Target: DUF6950 domain-containing protein from Sphingomonadaceae.

Target sequence: MDLAARRDATRRTVERFAGHPFVWGRYDCGKMVIAHLRLMGRRPVLGPGGSWKTMAGAHRFARRHGGSGSACLDGWMPGSRIIPAQAIIGDIVEMPGEEPFGAFGVCVGNGRVLAYHEDAEGAAIIQPAQYLGAWRV

Starting minibinder: HKLTVRDVMKSRAARRFLFAALDEFFGQPMSDAEKRAFAEEKKREFQRRFGDRLGNFDWGRFRRDLLNDD

The predicted pose of the binder on its target:
């Protein structure tokens, strides 16, 4: 996927999620990542039983997919781990955060990340202070 | 007027309590009776620790989400 296509897919992810209030099962960290992966041409497999509609459902989903958000991403994108400093627009990064999905975000360029943040009502563009991992999408 | 899961998630300590409870609930096999007893015990623990601030949390809805999300 060339840089222009990555930029277009990432713009669409931002337009859908930035500023929209958090709603488990529709507008949460995991659903943002899934939607973005699909816009990038990936096919994250959700398995039998589909996805989730509640916090409890999100935990059940994560347990089916290796127990964490990073395990979900490793399963959906085998061999895609990169050093966070190498992340470019459209890549996924992990930041310190809460289970089951942790704090995952979409790189929007120039060290900025679209992510859910405790101080905002919905997804916002932030500059993370710390990274735990990254995936080349 | 009852507090939702989203309201409780704003407290870091209460959030960690709920996540730990979910990990325990899904981490071991339980009969239907054991599941109900588990939920009641966790309700009592939550009230002891957080009842001053979060005592109006909607445990009925949380329990329903836990038991019926499959």

All structures and binding outcomes here are computed predictions, and none comes from an experiment.

Q: What happens when the binder's second helix takes F to W at position 26 and G to N at position 27?

A: Predicted binding is reduced. Both edits add bulk, but neither the starting design nor this candidate has a reliable placement on the target, so contacts cannot explain the loss.

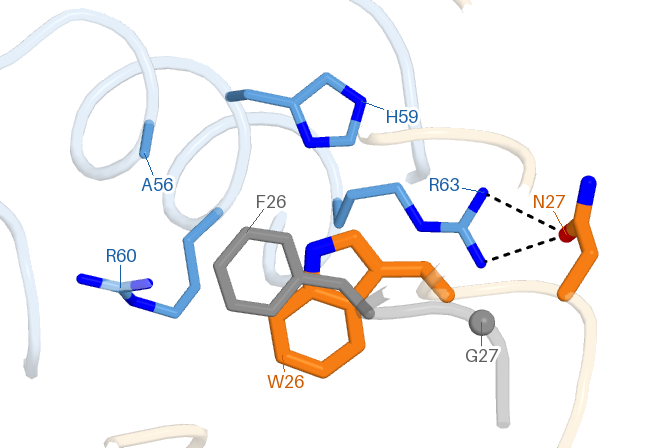
F to W at position 26 and G to N at position 27 near target A56, H59, R60 and R63, with old side chains gray, new ones orange and target residues blue. Only one of the repeated predictions is pictured each time, with dashes for its possible hydrogen bonds; only those that persist from model to model count as bonds in the text.

Q: What about D to R at position 69, in the binder's tail?

A: Predicted binding is essentially unchanged. Reversing this charge leaves the binder's placement uncertain, and the starting design stays.

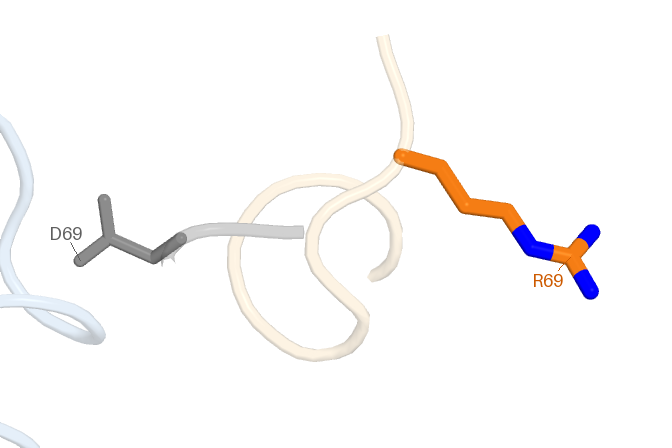
D to R at position 69, with the old binder laid onto the new pose and no target residue close enough to draw.

Q: Does G to D at position 27 make a difference?

A: Computed binding stays about level. An acid in place of glycine in the second helix produces no defined interface, and the edit is not kept.

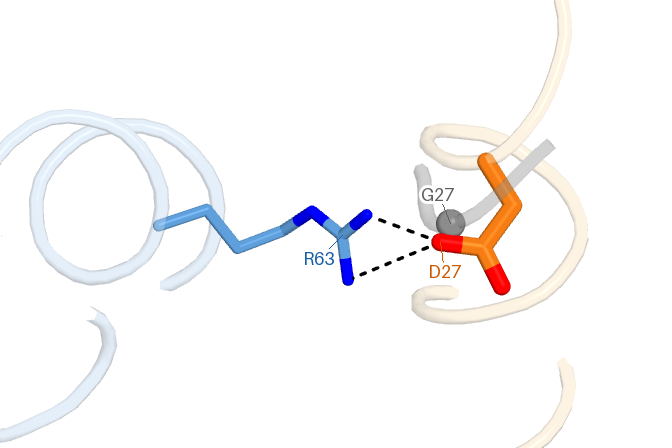
G to D at position 27, beside target R63.

Q: How do F to I at position 19 and L to Y at position 22 fare?

A: The pair is predicted to weaken binding. The second helix loses one aromatic ring and gains another, with no dependable contacts to show which edit matters.

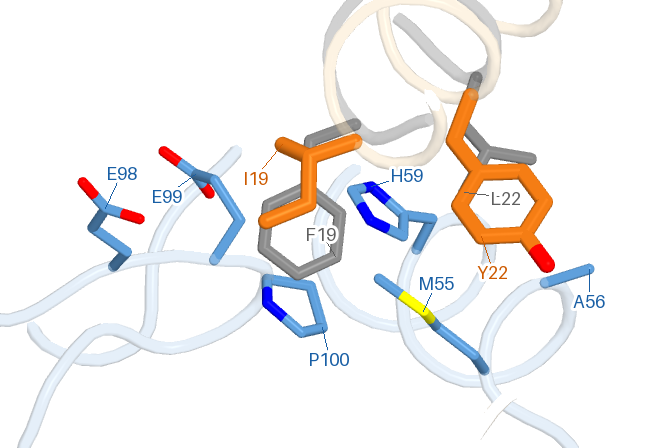
F to I at position 19 and L to Y at position 22, near target M55, H59 and E98.

Q: And L to A at position 22 with D to Q at position 70?

A: Computed binding goes down. The edits trim a hydrophobic side chain and neutralize an acid in the tail, but the complex remains too uncertain to interpret.

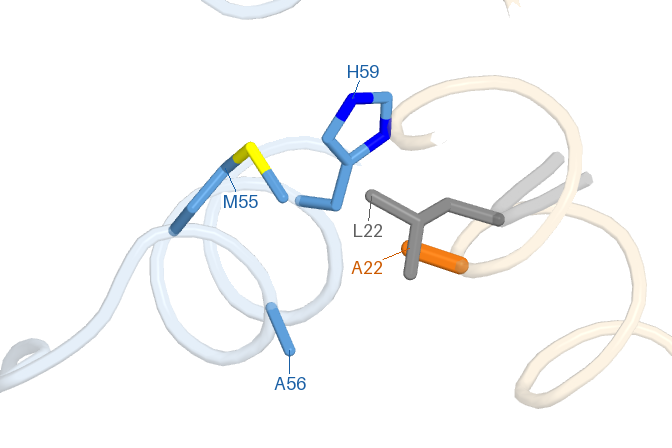
L to A at position 22, with target M55, A56 and H59.

Q: What does R to H at position 6, in the first helix, do?

A: It is predicted to strengthen binding, and this becomes the best design so far. The binder now takes a definite position, with its H6 against F22 in a target loop. A compact, mostly neutral ring may suit that aromatic neighbor better than a long, charged arginine does.

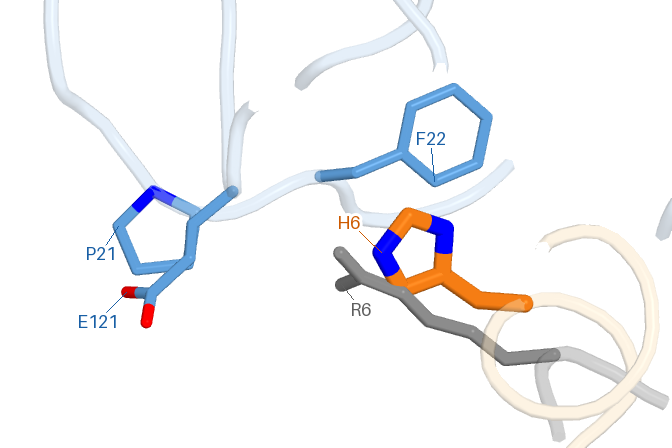
R to H at position 6, with target P21, F22 and E121.

Q: With binder H6 in place, what follows from L to W at position 22?

A: Predicted binding is greatly reduced. Binder L22 nestles against M55, A56 and H59 on a target helix, whereas the tryptophan version has no reliable placement. The double ring is probably too large for that spot.

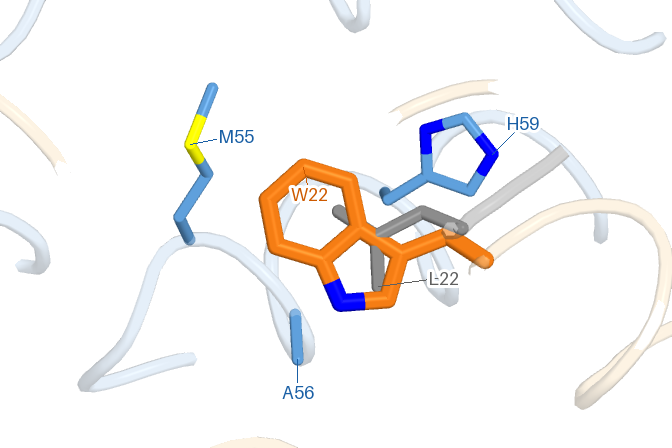
L to W at position 22, facing target M55, A56 and H59.

Q: What comes of F to Q at position 19 plus F to D at position 26?

A: Computed binding falls sharply. Binder F19 lies against target M55 and E98, while binder F26 contacts target H59, R60 and R63, with a backbone hydrogen bond to the last. With both rings replaced by polar groups, the defined interface disappears. Lost hydrophobic contact is a plausible cause, though either edit could be responsible.

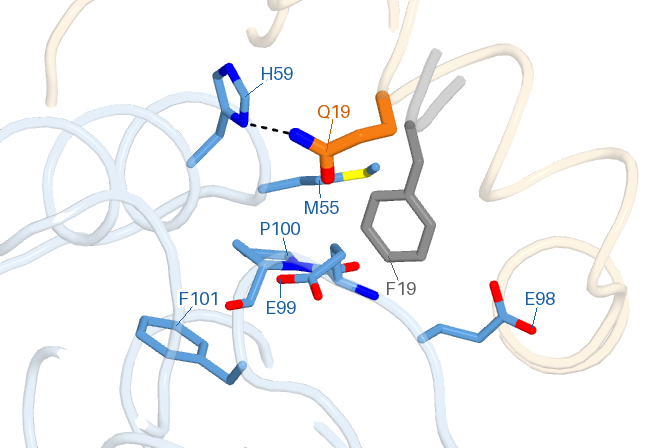
F to Q at position 19, near target M55, H59, E98 and F101.

Q: How about F to Y at position 26 with L to Q at position 66?

A: Together they are predicted to be very harmful. Tyrosine adds a hydroxyl to the ring beside target H59, R60 and R63, and glutamine replaces a fourth-helix leucine that only grazes target R60. The binder's placement becomes uncertain, and the two effects cannot be separated.

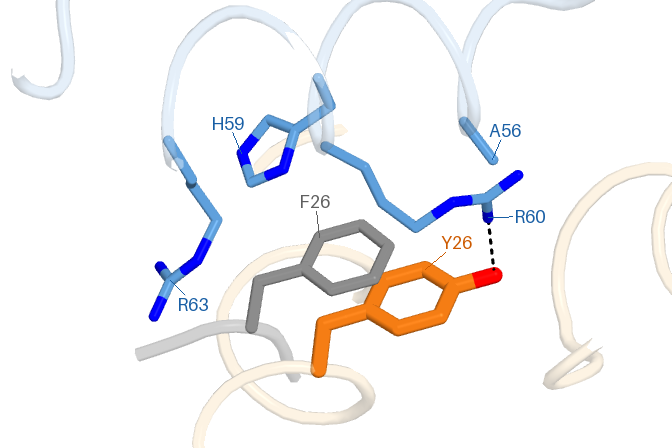
F to Y at position 26, with target A56, H59, R60 and R63.

Q: What if H to F at position 6 accompanies L to H at position 22?

A: This is predicted to diminish binding greatly. The ring facing target F22 loses its polar nitrogens, the leucine against target M55, A56 and H59 gives way to a polar ring, and no clear binding arrangement survives. Histidine may suit that largely hydrophobic patch poorly, but neither edit is tested alone.

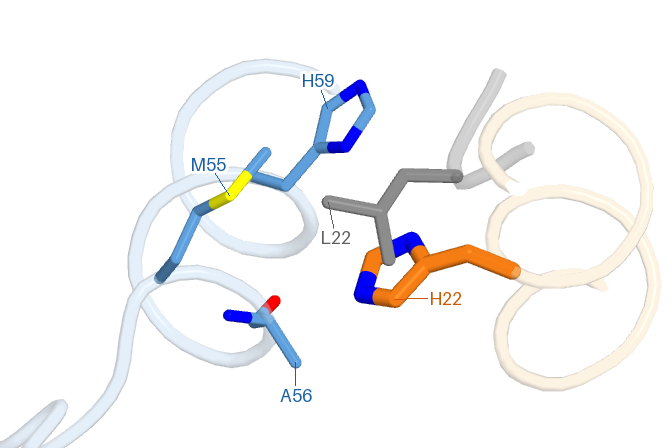
L to H at position 22, beside target M55, A56 and H59.

Q: What results from F to I at position 19 and F to D at position 26?

A: Predicted binding is greatly improved, and both edits join the best design so far. Binder I19 touches target H59 and F101, where phenylalanine met M55 and E98. Binder D26 trades the ring's broad contact for packing and a salt bridge with target R60. Binder M9 also reaches target F101, and binder D65 gains a backbone hydrogen bond to target R60.

The earlier candidate with Q19 and D26 differs only at position 19, which suggests that this site prefers a hydrophobic side chain to a polar one.

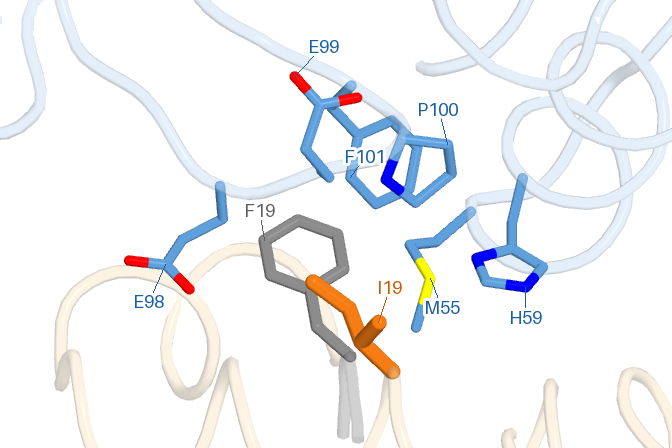
F to I at position 19, near target M55, H59, E98 and F101.

Q: How does M to Q at position 9 affect this design?

A: It is predicted to weaken binding. Binder M9, on the first helix, rests against target M55 and F101, while glutamine meets target W24 instead. Binder R16 also loses its packing against target E98. An amide seems a poor substitute for methionine among these hydrophobic residues.

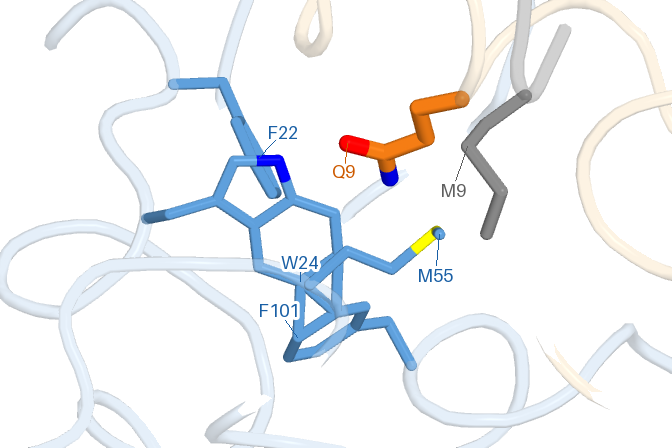
M to Q at position 9, with target F22, W24, M55 and F101.

Q: What about R to N at position 12 and D to A at position 23, both in the second helix?

A: Computed binding goes down. Position 12 only brushes target E98 either way, but alanine gives up binder D23's hydrogen bond to target H59 and salt bridge with target R63. Binder D26 picks up R63, while binder M9 and R16 lose contacts with target F101 and E98, respectively. Removing the acid looks the likelier cause, though it is not isolated.

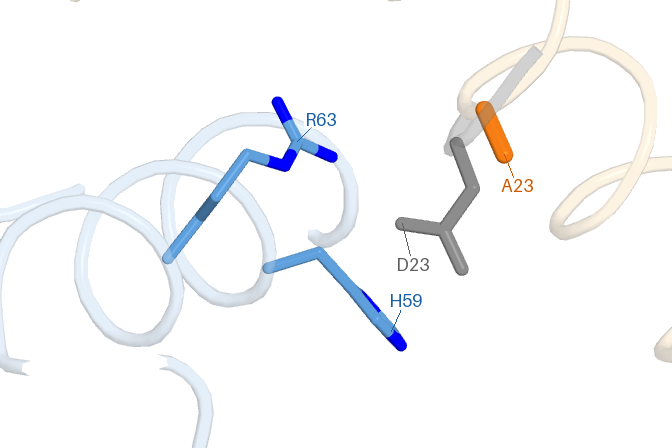
D to A at position 23, facing target H59 and R63.

Q: What is the effect of L to W at position 66?

A: The edit is predicted to be harmful. Position 66 keeps its backbone hydrogen bond to target R60, but binder D65 and N68 lose theirs. The bulky ring may disturb how the end of the fourth helix gathers around that arginine.

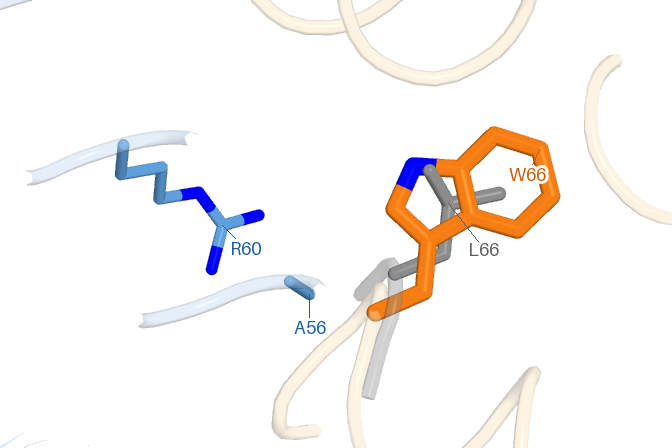
L to W at position 66, with target A56 and R60.

Q: How does a candidate with L to Q at position 22 and D to Y at position 65 do?

A: Computed binding drops steeply, and the binder has no dependable placement. The edits replace the leucine against target M55, A56 and H59 and an aspartate that touches target T54 and makes a backbone hydrogen bond to target R60. Polarity at position 22 may be costly, as may bulk at 65.

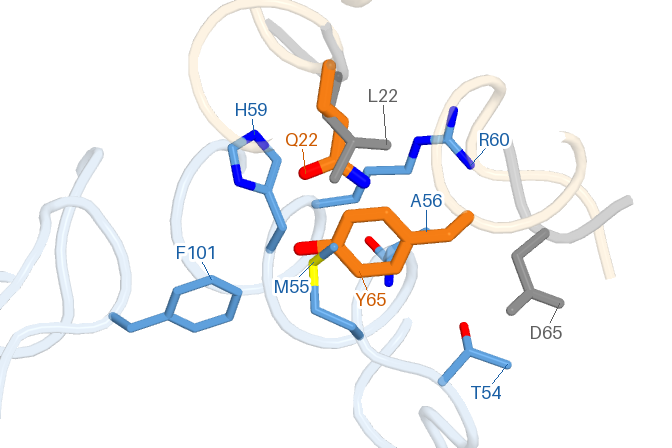
L to Q at position 22 and D to Y at position 65, laid onto the earlier design's pose near target T54, M55, H59 and R60.

Q: And H to W at position 6 with M to F at position 9?

A: Predicted binding is reduced. Binder W6 keeps target F22 and adds Y116, while binder F9 retains target M55 and F101. Binder K10 reaches target E118, but binder D7 approaches the like-charged target E121, and binder D26, D65 and L66 lose contacts with target R60. The larger rings may shift the binder at the expense of its hold on that arginine.

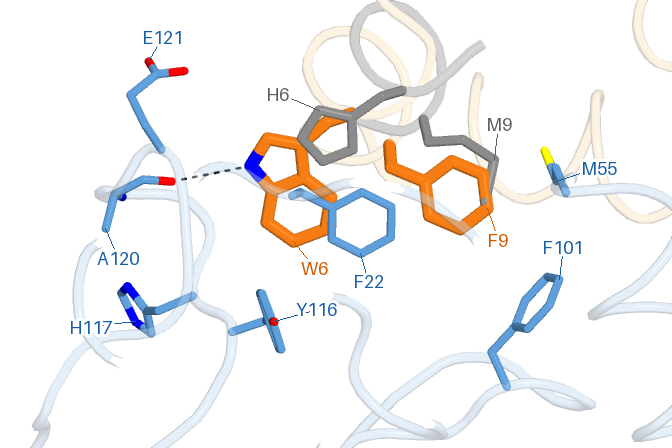
H to W at position 6 and M to F at position 9, near target F22, M55, F101, Y116 and E121.

Q: What does D to I at position 26 do?

A: It is predicted to weaken binding severely. Isoleucine cannot form aspartate's salt bridge with target R60, and the binder's position becomes unclear. Phenylalanine here allowed a defined interface in an earlier design, so the charge appears valuable in this setting without being the only workable chemistry.

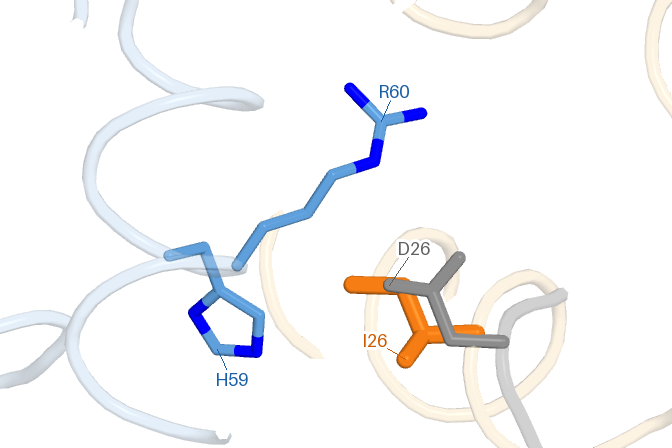
D to I at position 26, beside target H59 and R60.

Q: What happens with D to A at position 70, the binder's end?

A: This is predicted to boost binding and is carried forward. The aspartate skims target G49, W52, K53, T54 and G57, whereas alanine makes no lasting contact. Binder R15 gains a hydrogen bond to the backbone of target E99, and binder I19 and D23 gain packing against target E99 and H59, respectively.

In exchange, binder M9 leaves target F101, and target E98 loses its salt bridge with binder R15 and its packing with binder R16. The benefit seems indirect, and these mixed changes do not clearly explain it.

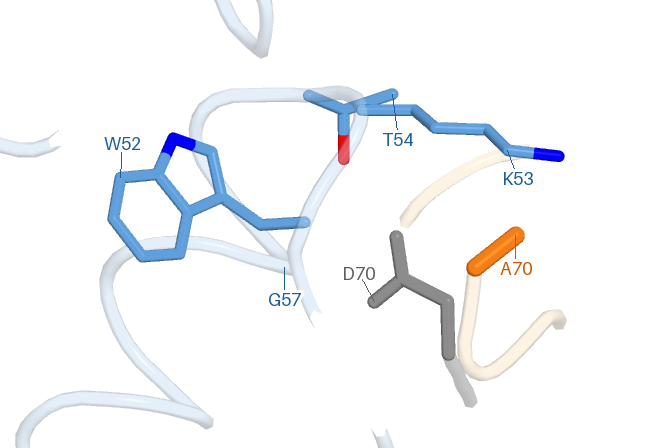
D to A at position 70, with target W52, K53, T54 and G57.

Q: With binder A70 in place, how does M to Q at position 9 fare?

A: Predicted binding is greatly reduced. Glutamine again leaves target M55 for W24. Binder R15 gains contact with target M55, but binder V5 and L22 lose it, and binder D26 no longer packs against target R60. Methionine probably helps hold the hydrophobic cluster together.

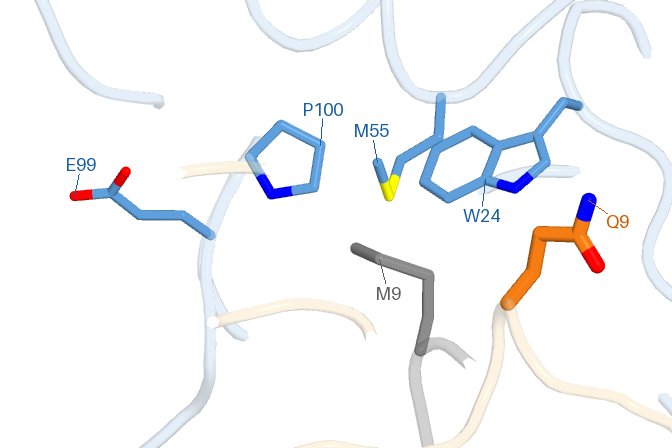
M to Q at position 9, with target W24, M55, E99 and P100.

Q: Which design is best overall?

A: It combines R to H at position 6, F to I at position 19, F to D at position 26 and D to A at position 70. Its predicted binding is greatly improved over the start, with a confidently modelled interface.

Final sequence: HKLTVHDVMKSRAARRFLIAALDEFDGQPMSDAEKRAFAEEKKREFQRRFGDRLGNFDWGRFRRDLLNDA

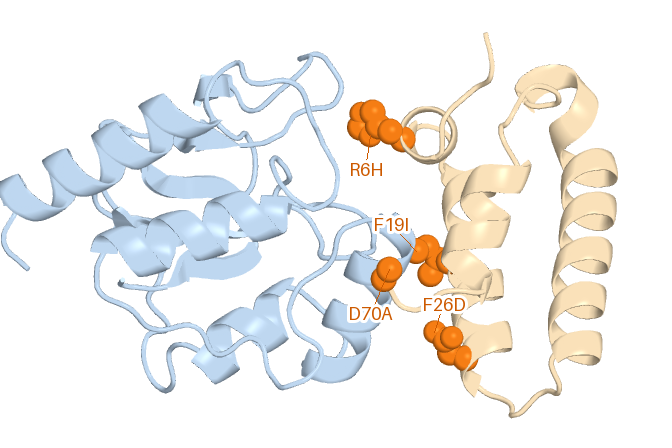
The final complex, with the target pale blue, the binder pale orange and side chains that differ from the start as orange spheres.

Q: What does this target want from a binder?

A: The predictions favor hydrophobic cover for target M55, supplied by binder V5, M9, L18, L22 and F62, with isoleucine at 19 against target H59 and E99 and histidine at 6 against target F22. Around this core they favor complementary charges: binder D23 and D26 for target R63 and R60, and binder R12 and R15 for the target's E98 and E99 loop. Binder positions 65, 66 and 68 add backbone hydrogen bonds to target R60, and alanine is preferred to aspartate at 70.

They argue against glutamine at 9 or 19, isoleucine at 26 and tryptophan at 22 or 66. Every candidate that replaces binder L22 has weaker predicted binding, although only tryptophan is tested alone.